# Mutating a nanobody against UPF0303 protein N865_04600

The nanobody covered a mostly helical patch of UPF0303 protein N865_04600, from Actinomycetota, where alanines and leucines formed a nonpolar surface alongside several glutamates and an arginine. All structures and changes in binding described here were computed, not measured in the lab.

Target sequence: MSGRDVLDELVAQEERLVFDRFDEDTAWELGVALREAARSAGLPIAISIRRNRQRLFHAALPGSSADNEGWLARKSAVVDRYGQSSLRVGEQFRVDGKSFEADSRLDPAVFAAHGGAFPILLRGTGCIGTVAVSGLPQREDHRLVVETLEAFLAARA

Starting nanobody: QVQLVESGGGLVQAGGSLRLSCAASGRLADSLTIGWFRQAPGKEREIVGAIKWKDGSTYYADSVRGRVTISRDYAQNTVYLQMNSLKPEDTAVYYCAAILSFFEPSKITAKSALYWGQGTQVTVSS

Backbone model:
């Protein structure tokens, strides 16, 4: 599978995983869905949901640490900046033959273009926040978020 | 909210067959695996098998391998459990549950479920 094929799928995710409404109760319910899915398999992750950089949900499962908090913040910052998933941003640099760390001109202490943070997209508005996990390999962090969002949105349609 | 509703339970003689249905009230997400579980009196819920919603691939627990078939009708948002050669020890309440396909089917337990149906009773008489 080419890097362009991966990018096409990441773009498609953002076209379909869109909310019609998103409030504090939505954030709680989504966060609980992520936490319960992860807890059932003993995944050592931390979870953050933010809207306009306000924390609406946070949970840490056994095996996560303060290092994960830094990753949550840096991955979420990429979403806040680009309005795109942190995996998509990183993959775009790689497809272009670049690296985010060397070529973005952004401070790596603040930004990390690694999978695991996804934009909260509101129909008619765009990106209003982030849902992020940290604690697995980056593609697994991303997959967990995306699969949870897909199930969450379908159940509430 | 999407709901799962099981049907098709009832009383059947040992050696007989029964087909259970699990109907969703709306579209099931492609990221889901639908699991069939059962709970006999005084026992914990145990997995019977599972089917990935998107591609229809299946998994069966060893205790029922060769006697059950799980299938789905993608267009109707329905999953089926066909049970053959039924034994009295198959008597249980049967549940369907939605699980993220992120999790390997062989490692699914009752704790993996995002949400459950209400259950349908299967009673196998000798």
């Amino acid at each position: 599978m080419s890097g362009r094929d991966v990018l096409d799928e990441l773009v498609a995710q953002e076209e379909r995983l869109v909310f019609d409404r998103f409030d504090e109760d939505t954030a709680w319910e989504l966060g609980v869905a992520l936490r319960e899915a992860a807890r059932s398999a003993g995944l050592p992750i931390a979870i953050s949901i933010r809207r306009n950089r306000q924390r609406l949900f946070h949970a840490a499962l056994p095996g996560s640490s303060a290092d994960n908090e830094g990753w949550l913040a840096r991955k979420s910052a990429v979403v806040d900046r680009y309005g795109q998933s942190s995996l998509r941003v990183g993959e775009q640099f790689r497809v272009d033959g670049k690296s985010f760390e060397a070529d973005s001109r952004l401070d790596p202490a603040v930004f990390a273009a690694h999978g695991g943070a996804f934009p909260i997209l509101l129909r008619g508005t765009g990106c209003i926040g982030t849902v992020a996990v940290s604690g697995l390999p980056q593609r697994e962090d991303h997959r967990l978020v995306v699969e949870t969002l897909e199930a969450f949105l379908a159940a509430r349609a | 909210q999407v709901q799962l509703v099981e049907s098709g339970g009832g009383l059947v003689q040992a050696g007989g067959s029964l087909r259970l249905s699990c109907a969703a009230s709306g579209r099931l997400a492609d990221s889901l695996t639908i699991g069939w579980f059962r709970q006999a009196p005084g026992k914990e819920r145990e997995i019977v098998g599972a089917i990935k919603w998107k591609d229809g691939s299946t998994y069966y627990a060893d205790s029922v391998r060769g006697r059950v078939t799980i299938s789905r009708d993608y267009a109707q948002n329905t999953v089926y459990l066909q049970m053959n050669s039924l034994k009295p020890e198959d008597t249980a309440v049967y549940y369907c549950a939605a699980i993220l396909s992120f999790f390997e089917p062989s490692k699914i337990t009752a704790k993996s479920a995002l949400y459950w149906g209400q259950g349908t009773q299967v009673t196998v008489s000798s």

Residues are numbered sequentially along each chain, without an antibody numbering scheme.

In the starting model, the binder's CDR3 loop placed F102 against target L43, E140, R143 and L144. Beside it, binder F103 lay on target A37 and A41, binder L100 met target E147 and T148, and the backbone of binder S101 hydrogen-bonded to target R143. CDR1 ran past target E147 and E150, while the binder's N terminus rested on target A155.

Each candidate was built from, and compared with, the best design so far, called the template.

## 1. A29V/S31K

Engineered into the template, the A29V/S31K mutations were predicted to loosen binding sharply. In CDR1, binder A29 had rested against target E150, while binder S31 had fitted against target E147 and E150 and hydrogen-bonded to the E147 backbone.

Lysine might seem a natural partner for those glutamates, but it is much longer than serine, and valine added bulk nearby. Crowding was plausible, although the candidate could not be placed reliably and neither mutation was tested alone. Both were discarded.

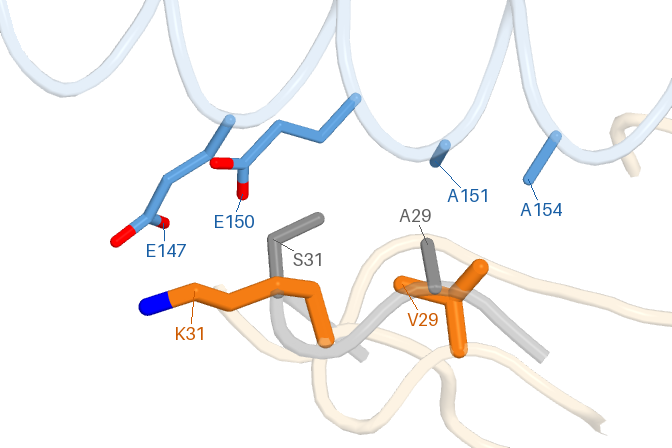
A29V/S31K near target E147, E150, A151 and A154, with old side chains in gray, new ones in orange and target residues in blue. Throughout, dashed lines are the polar contacts of just the one model drawn; the text follows the consensus of the predictions, so the two can differ.

## 2. F103Y/L114Q

With F103Y/L114Q in place, the binder was predicted to fall far short of the template. Its F103 ring had covered target A37 and A41, and its L114 had grazed target A151.

Both CDR3 mutations brought polar groups toward alanines, whose methyl side chains cannot replace hydrogen bonds lost with water. That may have been the cost, but no dependable model of the complex emerged to support the idea. The template was kept.

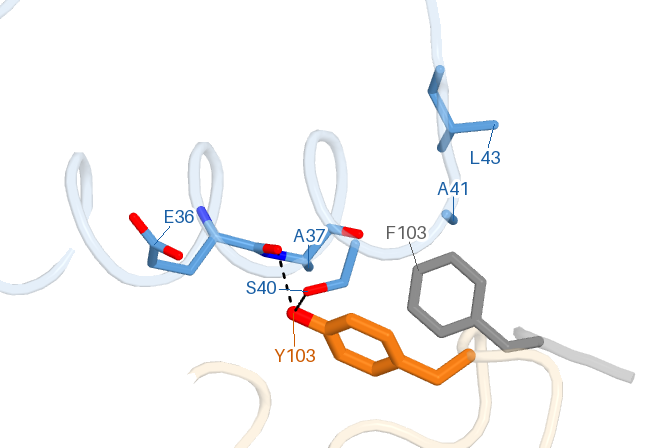
F103Y beside target A37, S40, A41 and L43.

## 3. S112N

Against the template, S112N was predicted to make the nanobody a far better binder. Serine at this CDR3 position had only brushed target S40, whereas asparagine hydrogen-bonded to both its backbone and its side chain.

Asparagine reaches farther than serine, and its amide can donate and accept hydrogen bonds through separate atoms. That reach probably turned a marginal contact into a well-matched polar one. S112N was carried forward.

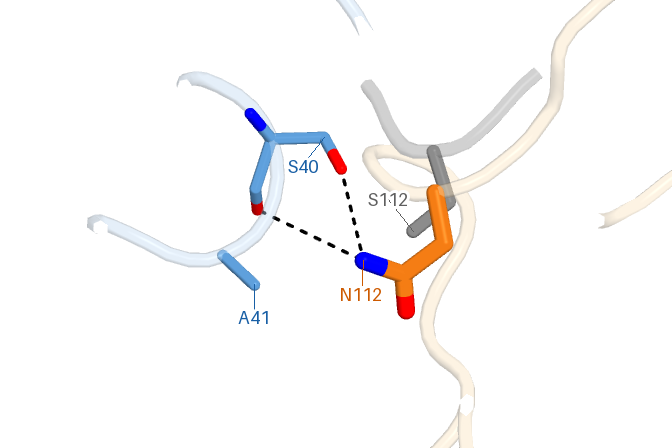
S112N beside target S40 and A41.

## 4. F102L/K111S

Introducing F102L/K111S into the template greatly weakened predicted binding. Binder F102 had nestled among target L43, E140, R143 and L144, with its backbone hydrogen-bonded to target E147. Binder K111 had made only glancing contact with target S40.

Leucine remains hydrophobic but lacks the broad, flat face of phenylalanine, so it may have filled the site poorly. The candidate's position was uncertain, however, and a contribution from K111S could not be excluded. Neither mutation was retained.

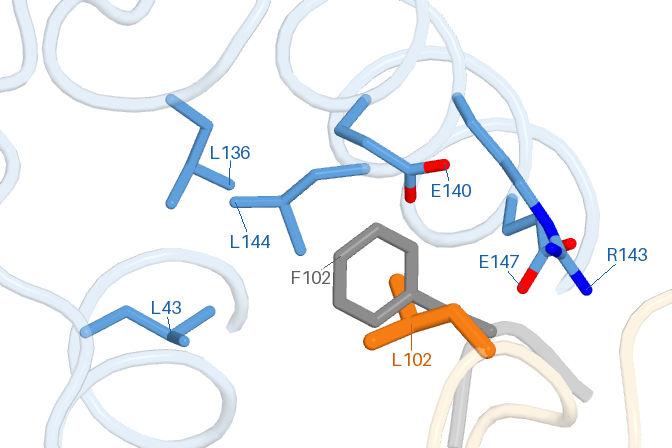
F102L among target L43, E140, R143, L144 and E147.

## 5. A110P/K111E

With A110P/K111E in place, the binder outperformed the template in the prediction. Binder position 110 made no lasting contact with the target as either alanine or proline. Binder E111, however, settled against target S40, which the lysine had scarcely reached.

Proline restricts backbone motion and may have steadied CDR3, or the closer fit of glutamate may have helped. Their effects could not be separated, and both joined S112N in the template.

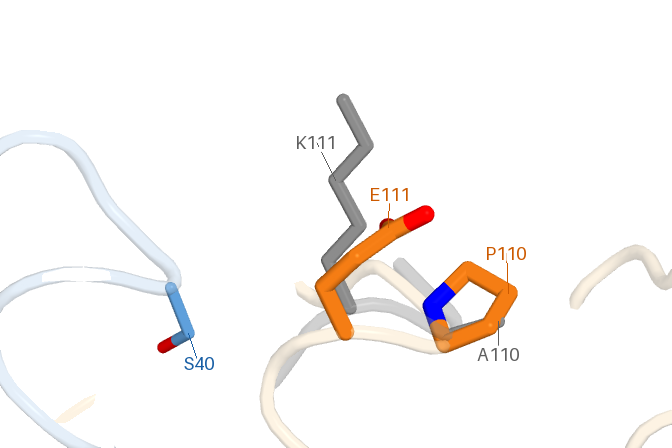
A110P/K111E with target S40.

## 6. F102R

Compared with the template, F102R was predicted to leave the nanobody a much poorer binder. The phenylalanine had lain against target L43 and L144 as well as E140 and R143, and with arginine no convincing bound arrangement was found.

Arginine could in principle pair with target E140, but it would also bring a positive charge near target R143 and the leucines. The result suggested that this site favored nonpolar packing despite its charged residues. The template kept F102.

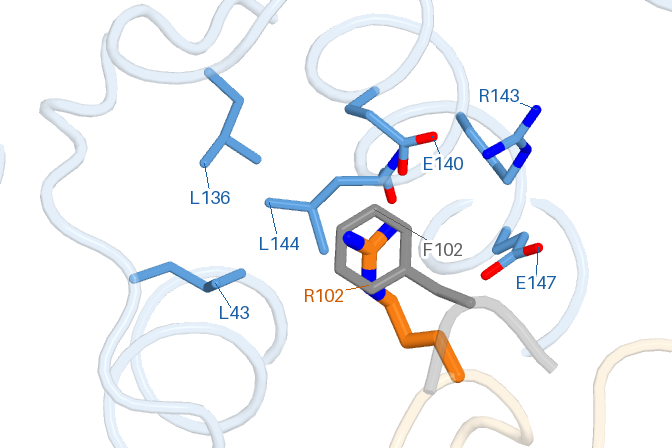
F102R among target L43, E140, R143, L144 and E147.

## 7. D30N

Engineered into the template, D30N roughly preserved predicted binding. Binder D30 in CDR1 had skimmed target E150, and asparagine did the same.

Removing a negative charge near a glutamate can relieve repulsion with little change in shape. Here the contact was perhaps too peripheral, or too well screened by water, for that to matter. The mutation was not adopted.

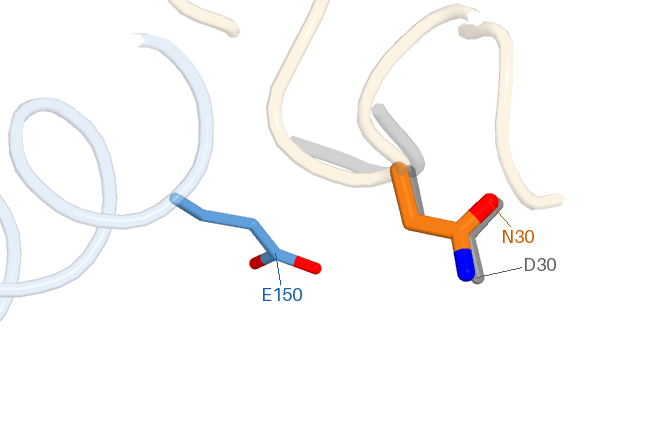
D30N near target E150.

## 8. N112V

With N112V in place, the binder was predicted to underperform the template by a wide margin. Valine lay against target S40 and A41, but the asparagine's hydrogen bonds to S40 were gone. A new backbone hydrogen bond from binder E111 to target S40 did not make up the difference.

Serine was polar but short, and valine offered contact without polarity. Together they suggested that binder position 112 needed both reach and hydrogen bonding. N112 stayed.

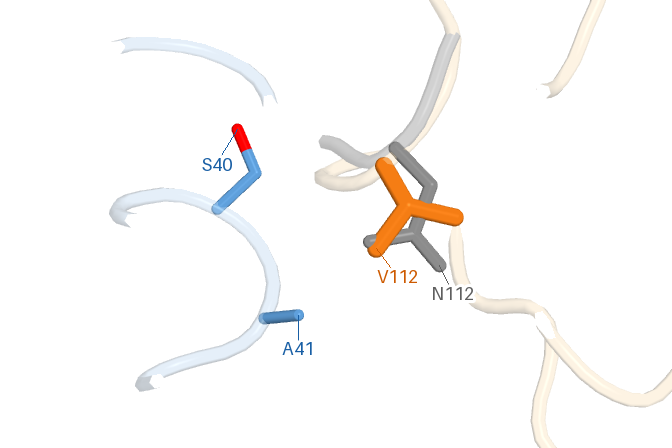
N112V beside target S40 and A41.

## 9. D30E

Against the template, D30E was predicted to leave binding essentially unchanged. The longer acid still made only faint contact with target E150. Next door, binder S31 exchanged its packing against that glutamate for a hydrogen bond to it.

Aspartate, asparagine and glutamate had now fared alike at binder position 30, implying that modest changes in charge or length mattered little there. The template retained D30.

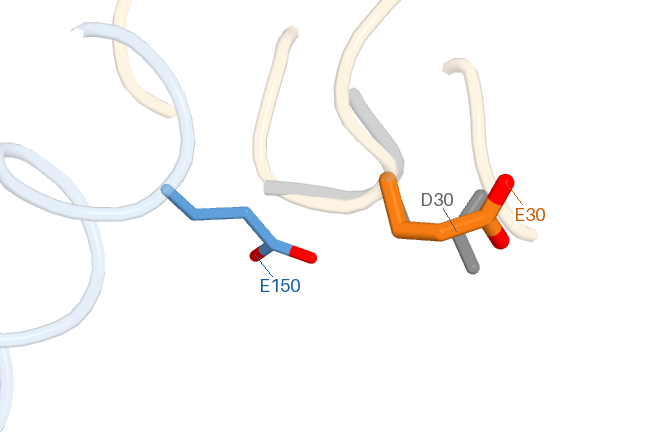
D30E near target E150.

## 10. F102W

Built into the template, F102W severely loosened predicted binding. Phenylalanine had fitted among target L43, E140, R143 and L144, whereas the tryptophan candidate had no well-defined position on the target.

Tryptophan is also aromatic, but its fused rings are larger and carry a polar NH. As with arginine, the likely problem was a mismatch with a site suited to a compact, nonpolar ring. The template was unchanged.

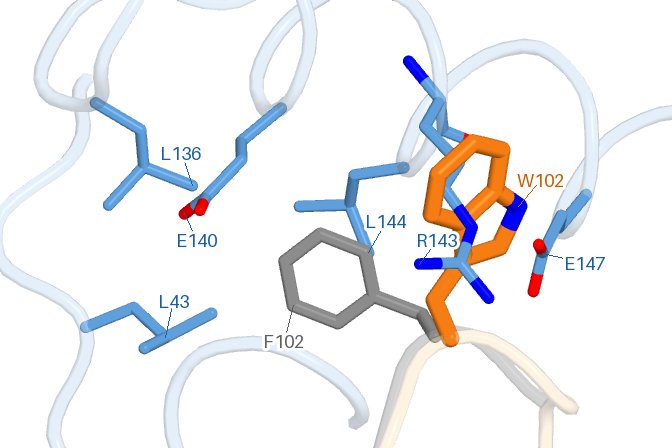
F102W laid onto the template's pose, with target L43, E140, R143 and L144.

## 11. S31D/F103Y

Carrying S31D/F103Y, the binder was predicted to perform far worse than the template. It also sat differently on the target. Binder S31 had engaged target E147 and E150, but aspartate found no stable partner. Binder Y103 lay on target F152 and A155, away from the A37 and A41 that phenylalanine had covered.

The glutamates may have repelled the aspartate, or the tyrosine hydroxyl may have suited the alanine patch poorly. Either could have favored the shift, and both mutations were dropped.

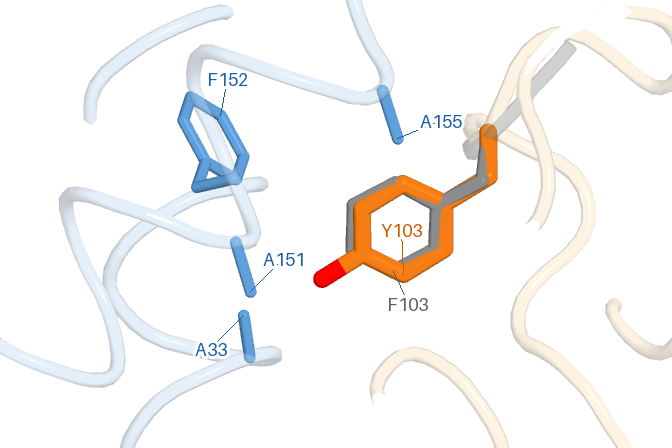
F103Y with the old binder laid onto the new pose, near target A33, A151, F152 and A155.

## 12. L114M

Relative to the template, L114M was predicted to make the nanobody a better binder. Leucine had hardly reached target A151, while methionine packed against it. Binder A29 in CDR1 also gained contact with that alanine.

Methionine is unbranched, flexible and longer than leucine, which probably let it close onto the small methyl side chain while keeping the contact nonpolar. L114M entered the template.

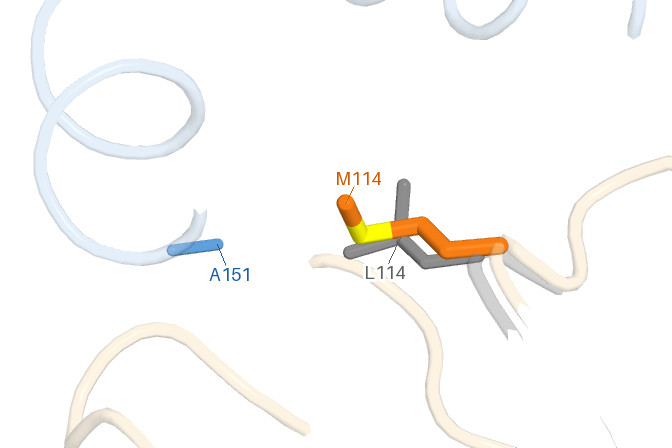
L114M beside target A151.

## 13. L32K

Engineered into the template, L32K was predicted to weaken binding drastically. Binder L32 had only lightly touched target A151, and the lysine candidate yielded no trustworthy complex.

So slight a contact did not explain so large a loss. The leucine may have supported the shape of CDR1, a role that a charged side chain would fill poorly. L32 was kept.

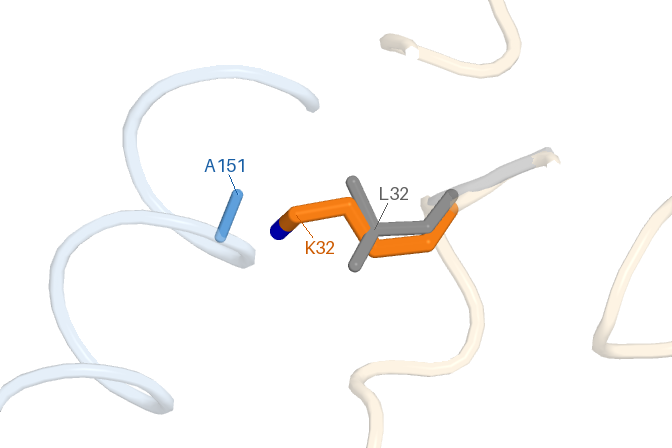
L32K laid onto the template's pose, near target A151.

## 14. D30N/S31Q

With D30N/S31Q in place, the binder trailed far behind the template in predicted binding. Its D30 had sat near the like charge of target E150, while its S31 had tucked against target E147 and E150 and bonded to the E147 backbone. The new contacts could not be established.

D30N alone had been neutral in an earlier template, so suspicion fell on S31Q. Glutamine can form hydrogen bonds but may have been too long for such a close approach. Neither mutation was carried forward.

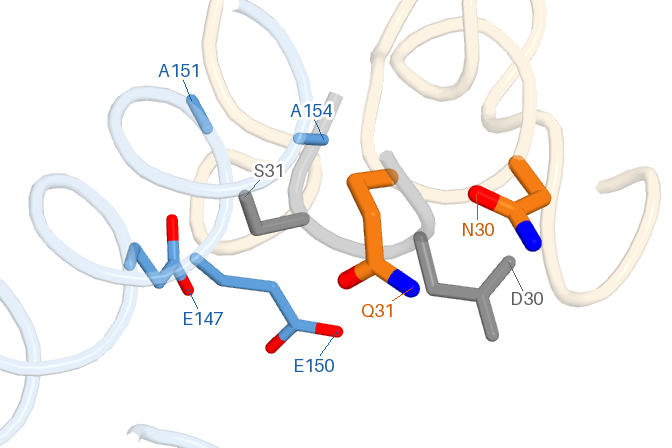
D30N/S31Q laid onto the template's pose, near target E147, E150, A151 and A154.

## 15. S31L/S101P

Against the template, S31L/S101P was predicted to produce a far poorer binder. Binder S31 had hydrogen-bonded to the backbone of target E147, and the backbone of binder S101 to target R143 and E147. The candidate's placement was unresolved.

Leucine has no hydroxyl, while proline lacks a backbone NH and constrains the loop. Either could have disrupted the hydrogen bonds around target E147. The template kept both serines.

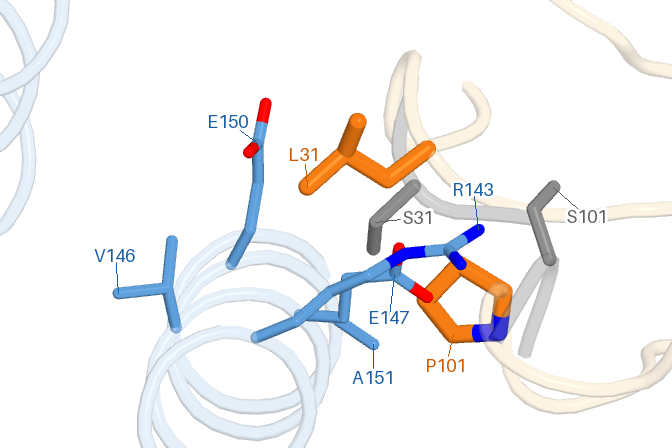
S31L/S101P laid onto the template's pose, near target R143, E147 and E150.

## 16. A29V/F102Y

Added to the template, A29V/F102Y greatly reduced predicted binding. Binder A29 had fitted against target E150 and A151, and binder F102 against target L43, E140, R143 and L144. No reliable binding mode remained.

Valine may have crowded the helix, or the tyrosine hydroxyl may have disturbed the ring's fit. Both explanations agreed with earlier candidates, but neither mutation had been isolated. Both were rejected.

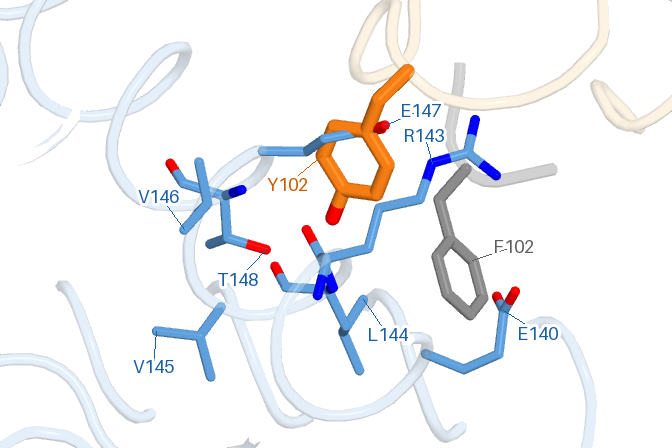
F102Y laid onto the template's pose, near target E140, R143, L144 and E147.

## The final design and what the target favored

The best design was candidate 12, carrying A110P/K111E/S112N/L114M. Its interface was modelled with confidence, and it was predicted to bind far better than the starting nanobody.

Final nanobody: QVQLVESGGGLVQAGGSLRLSCAASGRLADSLTIGWFRQAPGKEREIVGAIKWKDGSTYYADSVRGRVTISRDYAQNTVYLQMNSLKPEDTAVYYCAAILSFFEPSKITPENAMYWGQGTQVTVSS

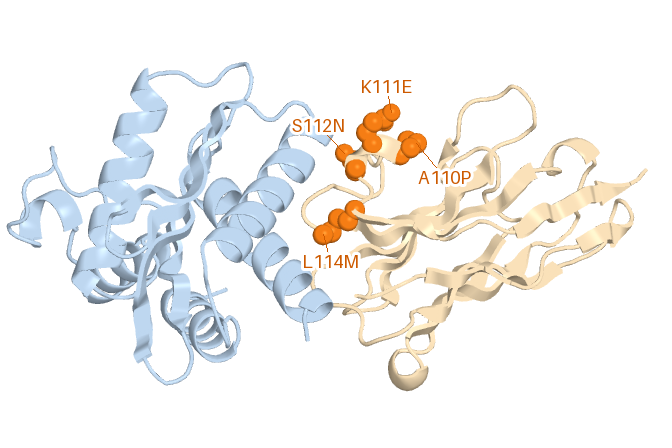
The final complex, with the target in pale blue, the binder in pale orange and the A110P/K111E/S112N/L114M side chains as orange spheres.

The predictions favored a hydrophobic CDR3 core, with binder F102 against target L43, E140, R143 and L144, binder F103 over target A37 and A41, and binder L100, which was never varied, on target E147 and T148. Small binder residues A29, S31 and S101 lay close to the helix bearing target E147, with the serines supplying hydrogen bonds.

The predicted gains came from around that core: an asparagine at binder position 112 to hydrogen-bond with target S40, a methionine at 114 to reach target A151, and binder P110 and E111 as a pair. Binder position 30 accepted asparagine or glutamate without benefit.

The predictions argued against replacing binder F102, even with another aromatic residue, and against valine at 112 or lysine at 32. Every candidate that enlarged binder A29 or S31, added a hydroxyl to F103 or put proline at 101 also fared much worse, although those mutations were only tested alongside others.